Single and combined residue swaps in a nanobody against a DUF3347 domain-containing protein

The target is a DUF3347 domain-containing protein from Bacteroidota, and each chain is numbered sequentially as shown.

Target sequence: MKTIILIAVASISILACNSDDKQSQETSVTGTDTSQTEAQASPGVNSINPIKEVVSSYLNLKNALANDDGKAAALAGSAVQKAIANADTASFSADQKKMFAEVNEDAIEHAEHIAANATNIEHQREHFETLSKDLYDMVKAFGTSQTLYQTHCPMYNKNKGANWLSETKEVKNPYFGSKMLTCGEVKEQIN

Starting nanobody: QVQLQESGGGLVQAGGSLRLSCATSTHLFRLYFVAWFRQAPGKEREFVAVLSLIGGSADYANSVKNRFTISRDNAKNTVYLQMNSLKPEDTAVYYCAAKDLSSDPFESGGDVNWGQGTQVTVSS

The two are predicted to dock like this:
């Protein structure tokens, strides 16, 4: 029944996103001054979202795999590993600490394997699939400072399908790269 | 290398139907999937439908759900895309794509083979 599939997409995450959006935007009052060369170089140090660097490094990894670039993917995997390890858990709520504890070791392990396999992009992509599940869980638990798109390709992993998060609606598949770059469809927008 | 040949395209009025065929050079049981993609002028190639030849399931892009049906005929080594209730925005070159089981047993890589395409034009 089509309705069941739609329920999984629509139901719960949308309501959570609604409750917190307005205040975070109001904080960035106007990039008042365009000459903030340095000052804004580090919005991450003042970031309210504790997984911002995790998401940013994940997106670099996604893009490297979409470009069939195993060396860039290995560097980005190392950045993901470091970002998760450096996340400041002191600011987490009790629920966020529990969720993070459940997924952080798994995500670090997969990111480590990606970093260690610069010359085997197929192996990197296998770990990227599970890492993408961990990233989705983190984004649902912590929210995001930018719009993200959960995208799905039905043909990866012996037609089980696989998901990834993207910063754009444009489909650039990280599992197949150039072999089937446009395999996918956006299933959820996460604000 | 598995070879693919699309056929069945043509000109049809909006609301009409066409059935596309993707004939494969090998037995369908040797393939992971056969998928359909389409490319409208000036646009990126986009996913339309896939038939899993391992599990038998089908999946569709949201824009074609309930209008298009993918199916197969094992005796003819052919996968079909039945396209009903066609709209002008369905106008595109339609391509089939397939992956051979022997190209990579772990599915993480290997080659995807494409057909040459068949033109579908839906007039209003």
């Amino acid at each position: 029944m089509k309705t069941i599939i739609l329920i999984a997409v629509a139901s719960i995450s949308i309501l959570a996103c609604n409750s917190d959006d307005k205040q975070s935007q109001e904080t960035s009052v106007t990039g008042t001054d365009t000459s903030q060369t340095e000052a804004q170089a580090s919005p991450g140090v003042n970031s309210i979202n504790p997984i911002k660097e995790v998401v940013s490094s994940y997106l670099n990894l996604k893009n490297a795999l979409a470009n069939d670039d195993g060396k860039a993917a290995a560097l980005a995997g190392s950045a993901v590993q470091k970002a998760i390890a450096n996340a400041d858990t002191a600011s987490f709520s009790a629920d966020q600490k529990k969720m993070f504890a459940e997924v952080n070791e798994d995500a670090i392990e997969h990111a480590e394997h990606i970093a260690a396999n610069a010359t085997n992009i197929e192996h990197q992509r296998e770990h990227f699939e599970t890492l993408s599940k961990d990233l989705y869980d983190m984004v649902k638990a912590f929210g995001t400072s930018q719009t993200l798109y959960q995208t799905h390709c039905p043909m990866y992993n012996k037609n089980k399908g696989a998901n990834w998060l993207s910063e754009t609606k444009e489909v650039k598949n990280p599992y197949f790269g150039s072999k089937m770059l446009t395999c996918g469809e956006v299933k959820e927008q996460i604000n | 290398q598995v070879q693919l040949q699309e056929s069945g395209g043509g000109l049809v009025q909006a609301g009409g139907s066409l059935r596309l065929s993707c004939a494969t050079s090998t037995h369908l049981f040797r393939l992971y999937f056969v998928a359909w993609f389409r490319q409208a002028p000036g646009k990126e190639r986009e996913f339309v439908a896939v038939l899993s030849l391992i599990g038998g399931s089908a999946d569709y892009a949201n824009s074609v759900k309930n209008r298009f049906t993918i199916s197969r005929d094992n005796a003819k080594n052919t996968v079909y895309l039945q396209m009903n209730s066609l709209k002008p925005e369905d106008t595109a070159v339609y391509y089939c794509a397939a992956k051979d089981l022997s190209s990579d047993p772990f599915e993480s890589g290997g080659d995807v083979n494409w057909g040459q395409g068949t033109q579908v034009t839906v007039s209003s």

No laboratory measurements enter this account: every structure, and every statement about binding, is a computational prediction.

The first variant combines D59->V in CDR2 with S108->H in CDR3. Compared with the starting nanobody, which serves as the working design, it is predicted to be a far worse binder. In the working design, D59 lies against the target's P154 and S108 against the target's E122. With both swaps made, the model no longer settles on a reliable pose, so the new contacts cannot be read. One swap removes a charge and the other adds a bulky ring, but the pair is tested only together and neither can be singled out. The working design is unchanged.

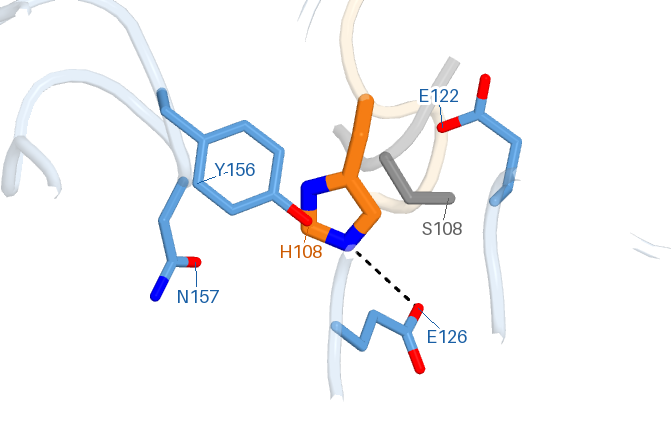
Close-up of S108->H, with the old side chain in gray, the new one in orange and target residues E122, E126, Y156 and N157 in blue. Each close-up shows one of several predicted models, with close polar atoms joined by dashes; some don't hold up in repeat predictions, and the text doesn't count them.

The second variant joins I54->V in CDR2 to P105->L and G109->M in CDR3. After these swaps, the binder is predicted to hold on to the target more loosely than the working design does. All three positions start at the margin of the interface: I54 and P105 graze the target's K158, and G109 grazes E122 and K179. In the variant, V54 only brushes N159 and L105 loses steady contact, while M109 gains real packing against E122. A plausible reading is that a greasy methionine gains little beside a charged glutamate. The three swaps are not separated, and none is kept.

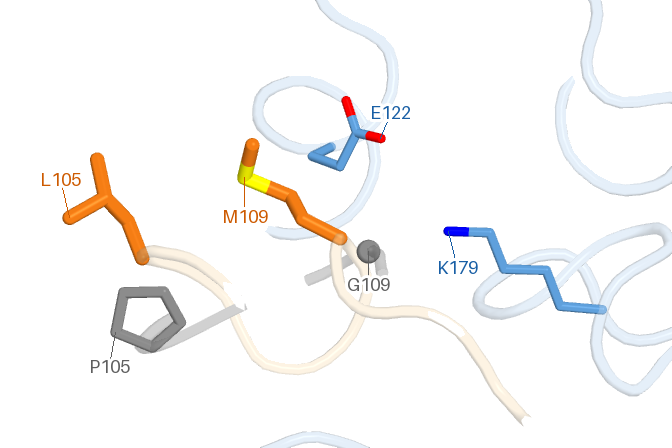
Close-up of G109->M and P105->L, with target residues E122 and K179.

The third variant carries V50->D and D59->E in CDR2 and G110->S in CDR3. Its engagement with the target likely fades severely. V50 normally packs on the target's P154 and M155, D59 touches P154, and the backbone of G110 hydrogen-bonds to K179. None of these contacts can be traced in the variant, whose placement on the target is uncertain. Putting a charge at position 50, against a proline and a methionine, is a likely contributor, though the other two swaps may matter as much. The working design stays as it is.

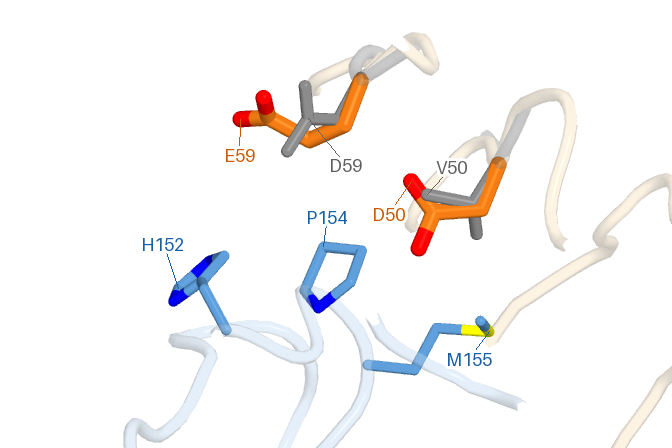
Close-up of V50->D and D59->E, the variant laid onto the earlier design's pose, with target residues H152, P154 and M155.

The fourth variant is a single swap in CDR1, F33->A. When it is introduced into the working design, predicted binding declines sharply. F33 is an aromatic residue packed among the target's M155, N159 and M180. Alanine keeps almost none of that surface, and the model finds no dependable pose for the variant. Since nothing else changes, the loss belongs to this swap in this background, probably through lost nonpolar contact. F33 is retained.

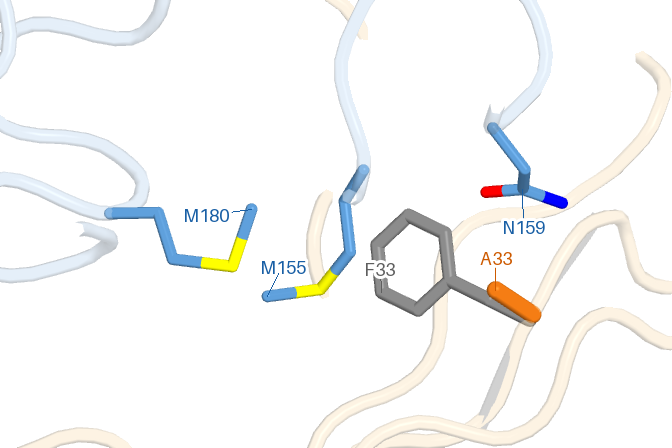
Close-up of F33->A, the variant laid onto the earlier design's pose, with target residues M155, N159 and M180.

The fifth variant pairs D59->S in CDR2 with G110->S in CDR3. Benchmarked against the working design, it ranks far lower for predicted binding. Both starting contacts, D59 against the target's P154 and the G110 backbone hydrogen bond to K179, drop out of view because the predicted pose is unreliable. Serine is small and polar, so bulk is an unlikely cause at position 59. Glycine's unusual backbone freedom may matter at position 110, but the pairing leaves that open. Neither swap is carried forward.

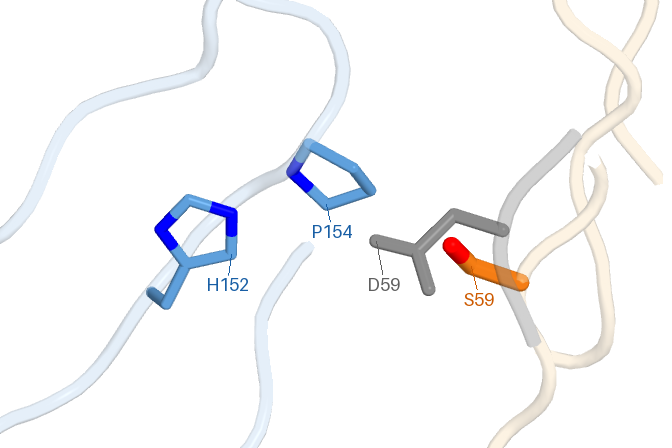
Close-up of D59->S, with target residues H152 and P154.

The sixth variant combines F33->Y in CDR1, D59->Y in CDR2 and S108->A in CDR3. The computed annotation for this set is strongly affinity-reducing. Tyrosine preserves the aromatic ring at position 33 but adds a hydroxyl where F33 meets the target's M155, N159 and M180. At position 59 a large ring replaces a small acid beside P154, and at position 108 alanine removes the serine hydroxyl near E122. The pose is not trustworthy enough to show which change does the damage, and the working design remains in place.

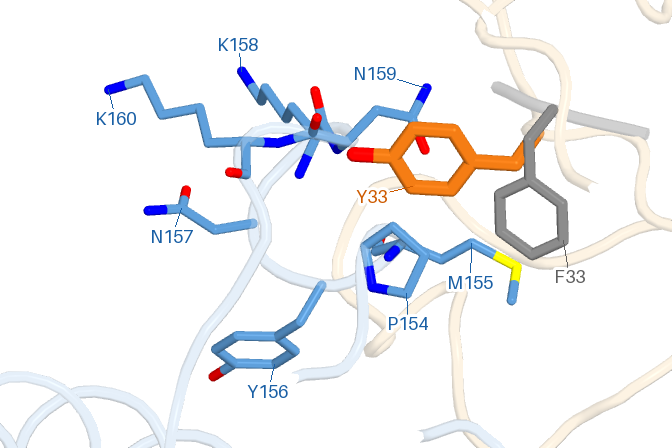
Close-up of F33->Y, the variant laid onto the earlier design's pose, with target residues P154, M155, Y156, N157, K158, N159 and K160.

The seventh variant is S52->K in CDR2, tested alone. Set against the working design, it is predicted to be far worse. S52 packs on the target's N159 and hydrogen-bonds to it. Lysine is longer and positively charged, and this target loop already has lysines on either side of N159, K158 and K160. Charge repulsion is therefore a reasonable inference, although the variant has no well-defined pose in which to check it. S52 stays.

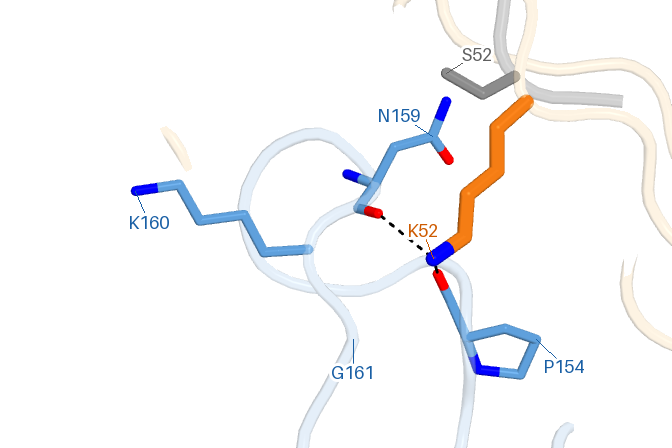
Close-up of S52->K, with target residues P154, N159, K160 and G161.

The eighth variant is another lone swap, D111->W in CDR3. After it, the binder is predicted to hold on to the target far more loosely than the working design does. D111 has only a glancing contact with the target's K179, so there is little direct contact to lose. The swap trades a small negative side chain near a lysine for a large, uncharged aromatic one, and crowding may be the problem. The modelled complex is too uncertain to confirm this, and D111 is kept.

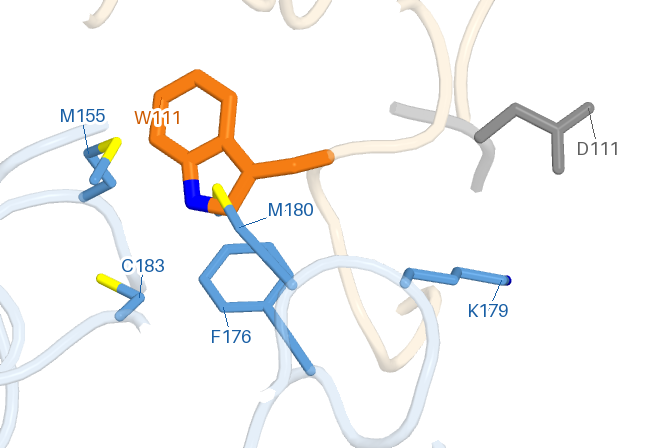
Close-up of D111->W, the variant laid onto the earlier design's pose, with target residues M155, F176, K179, M180 and C183.

The ninth variant brings together S52->W in CDR2 with G109->F and V112->T in CDR3. Its engagement with the target likely fades to a large degree. S52 gives up its place on the target's N159, G109 its light touch on E122 and K179, and V112 its packing on F176 and M180. No replacement contacts can be assigned with confidence. Two bulky rings enter where small residues sat, and a polar threonine replaces a nonpolar valine, but the trial cannot apportion the loss. All three swaps are dropped.

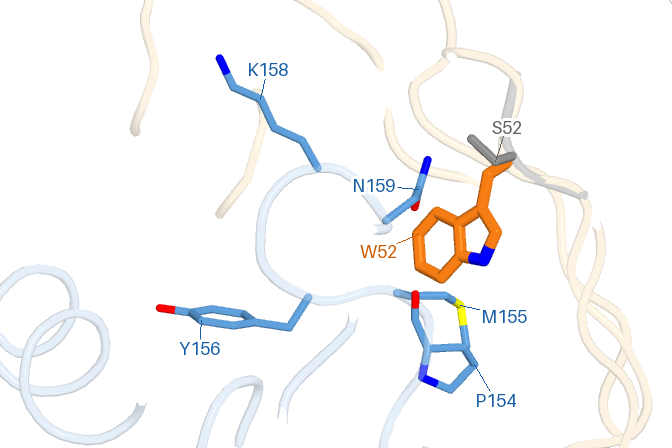
Close-up of S52->W, the variant laid onto the earlier design's pose, with target residues P154, M155, Y156, K158 and N159.

The tenth variant combines F33->A in CDR1 with K99->Q and E107->P in CDR3. When the three are introduced into the working design, predicted binding improves. A33 now only grazes the target's N159, and nearby contacts thin out: Y32 loses its backbone hydrogen bond to N159, and F37 and F47 come off M155. In exchange, Q99 packs on F176, L101 on K158, and P107 on E126, Y156 and N157, with a backbone-to-backbone hydrogen bond to N157. F33->A alone is predicted to be harmful in the starting nanobody, so the gain probably depends on the CDR3 swaps, which are not separated. The working design now carries A33, Q99 and P107.

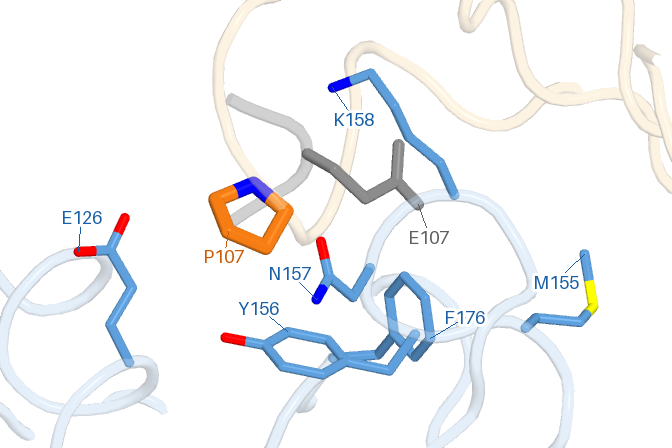
Close-up of E107->P, with target residues E126, M155, Y156, N157, K158 and F176.

The eleventh variant changes the new proline, P107->Y, in CDR3. Benchmarked against the working design, it ranks lower for predicted binding. Y107 still packs on the target's E126, Y156 and N157, so the side-chain contacts look much the same. What disappears is the backbone hydrogen bond to N157, along with the packing of L101 on K158 and of F106 on E122. The likely inference is that proline's rigid backbone suits this stretch of CDR3 better than tyrosine's larger surface. P107 is retained.

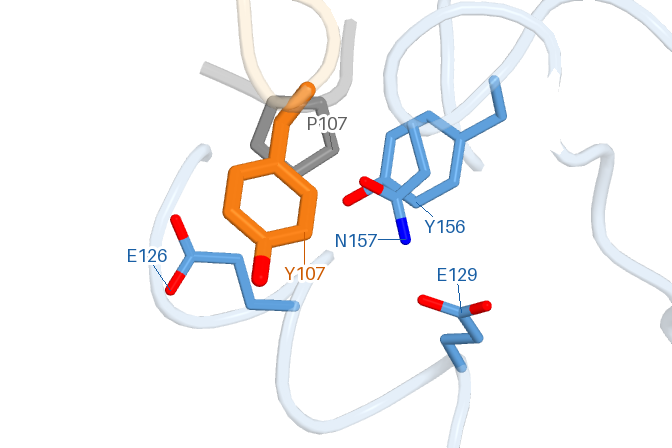
Close-up of P107->Y, the old binder laid onto the new pose, with target residues E126, E129, Y156 and N157.

The twelfth variant repeats P107->Y and adds V50->L in CDR2 and D104->F in CDR3. The computed annotation is strongly affinity-reducing. P107->Y is already predicted to be unfavorable alone, and the outcome here is more severe. V50 packs on the target's P154 and M155, while D104 merely brushes K158. Replacing that aspartate removes a negative charge near a lysine, but the added loss could equally come from V50->L, and the poorly defined pose does not help to decide. The working design is unchanged.

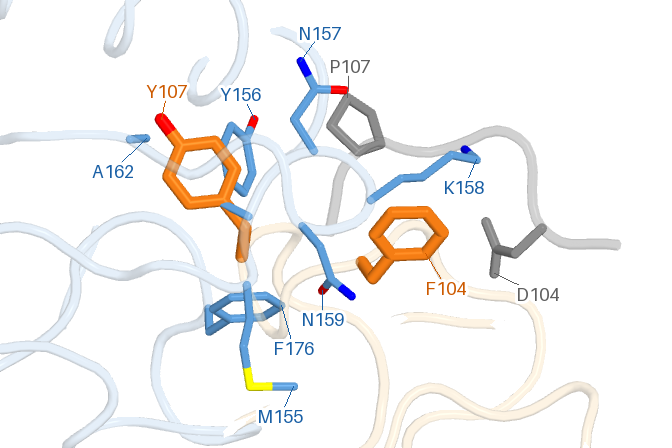
Close-up of P107->Y and D104->F, the variant laid onto the earlier design's pose, with target residues M155, Y156, N157, K158, N159, A162 and F176.

The thirteenth variant makes two swaps in CDR2, S52->D and D59->N. Against the working design, it is predicted to be far better. D52 both packs on the target's N159 and hydrogen-bonds to it, where S52 currently only packs. N59 keeps the contact with P154. Y32 regains its packing on K158 and its backbone hydrogen bond to N159, while L101 leaves K158. A negative charge at position 52 plausibly suits this lysine-rich loop, although the two swaps are not tested apart. Both join the working design.

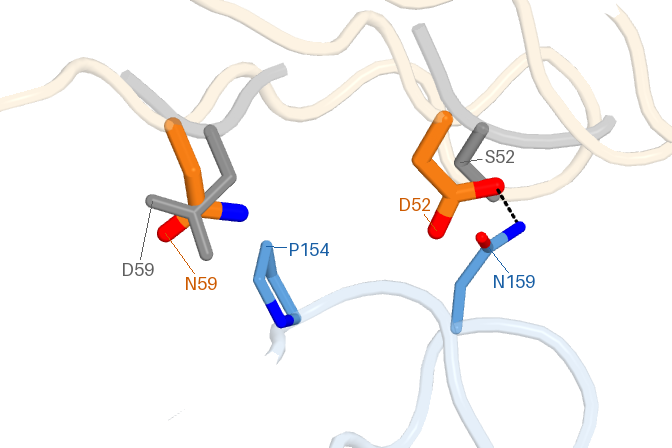
Close-up of S52->D and D59->N, with target residues P154 and N159.

The fourteenth variant combines Y32->S and A33->R in CDR1 with N59->T in CDR2. After these swaps, the binder is predicted to hold on to the target far more loosely than the working design does. R33 gains contacts, packing on the target's M155 and N159 and hydrogen-bonding to N159, and T59 still touches P154. S32, however, has no steady contact, the whole pose shifts, and Q99 and S108 lose their contacts with F176 and K179. A large positive residue beside K158 is a plausible source of strain, but the three swaps remain entangled. None is kept.

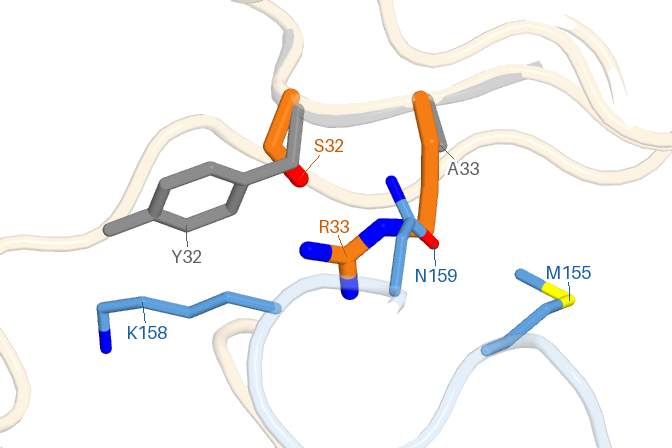
Close-up of A33->R and Y32->S, the old binder laid onto the new pose, with target residues M155, K158 and N159.

The fifteenth variant is a single CDR3 swap, S108->D. Its engagement with the target likely fades. In the working design, S108 hydrogen-bonds to the target's E122, packs on Y156 and F176, and makes a backbone hydrogen bond to K179. D108 loses the link to E122 and only skims Y156, F176 and K179. Repulsion between two acidic side chains is the simplest inference. S108 stays.

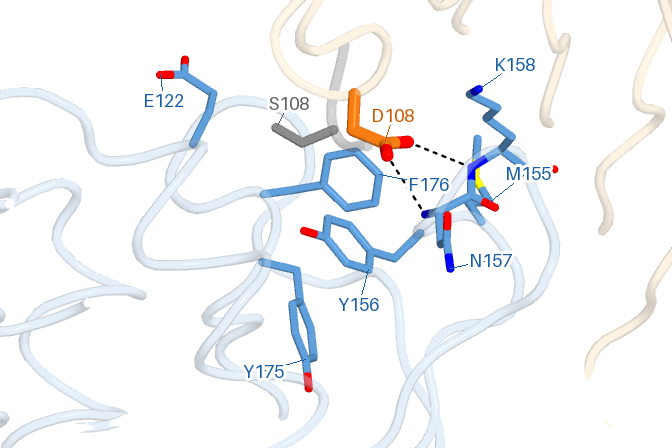
Close-up of S108->D, with target residues E122, M155, Y156, N157, K158, Y175 and F176.

The sixteenth variant takes Y32->S in CDR1 by itself. When it is introduced into the working design, predicted binding improves. S32 gives up the tyrosine's packing on the target's K158 but keeps the backbone hydrogen bond to N159. Elsewhere Q99 comes off F176, and S108 loses Y156 and its backbone bond to K179. On contacts alone this looks like a loss, so they do not explain the gain. The swap is carried forward.

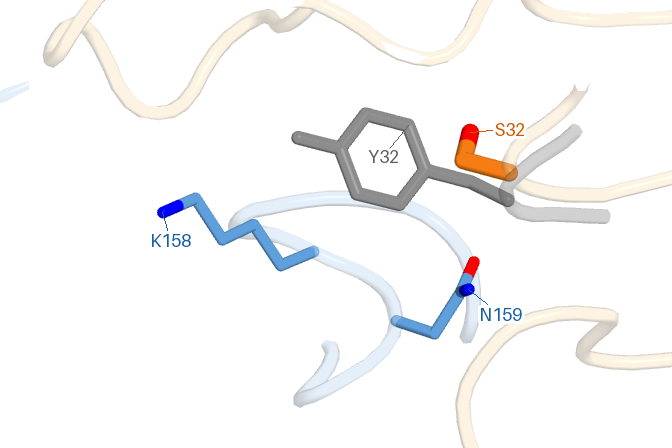
Close-up of Y32->S, with target residues K158 and N159.

This last working design is the best overall, predicted to bind far better than the starting nanobody. It carries Y32->S, F33->A, S52->D, D59->N, K99->Q and E107->P.

Final design: QVQLQESGGGLVQAGGSLRLSCATSTHLFRLSAVAWFRQAPGKEREFVAVLDLIGGSANYANSVKNRFTISRDNAKNTVYLQMNSLKPEDTAVYYCAAQDLSSDPFPSGGDVNWGQGTQVTVSS

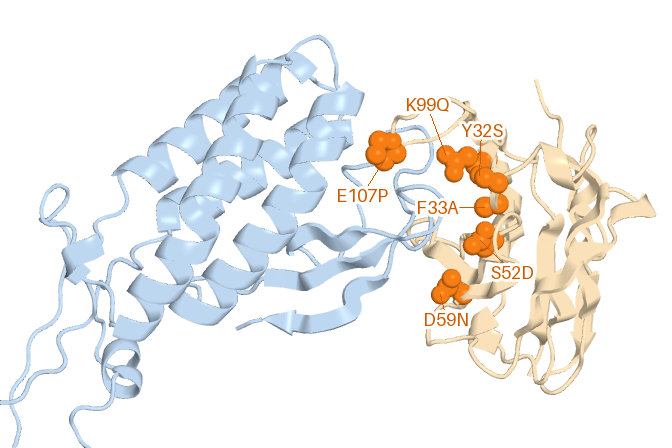
The whole final complex, with the target in pale blue, the binder in pale orange and the side chains that differ from the start as orange spheres.

The predictions favor a binder that meets the target's loop from P154 to N159 with CDR2 and CDR3 together. Position 52 appears to want a short, hydrogen-bonding side chain, with aspartate in the best design; lysine is strongly disfavored there. Position 50 sits on P154 and M155 and is best left as valine, though aspartate and leucine fail only in company. Position 59 rests on P154, and asparagine is the favored choice, again without an isolated test.

In CDR3, proline at 107 is favored over tyrosine, and serine at 108 over aspartate, which would face the acidic E122. Bulk at position 111 is best avoided. Glycine at 109 and 110 is the safer choice, since every variant that replaces either is predicted to be worse, always alongside other swaps. In CDR1, serine at 32 is favored, while alanine at 33 works only in the company of the later changes. The framework contacts, including the salt bridge from E44 to the target's K172 and the packing of W114 on M180, persist in the final design but are never varied, so their importance remains untested.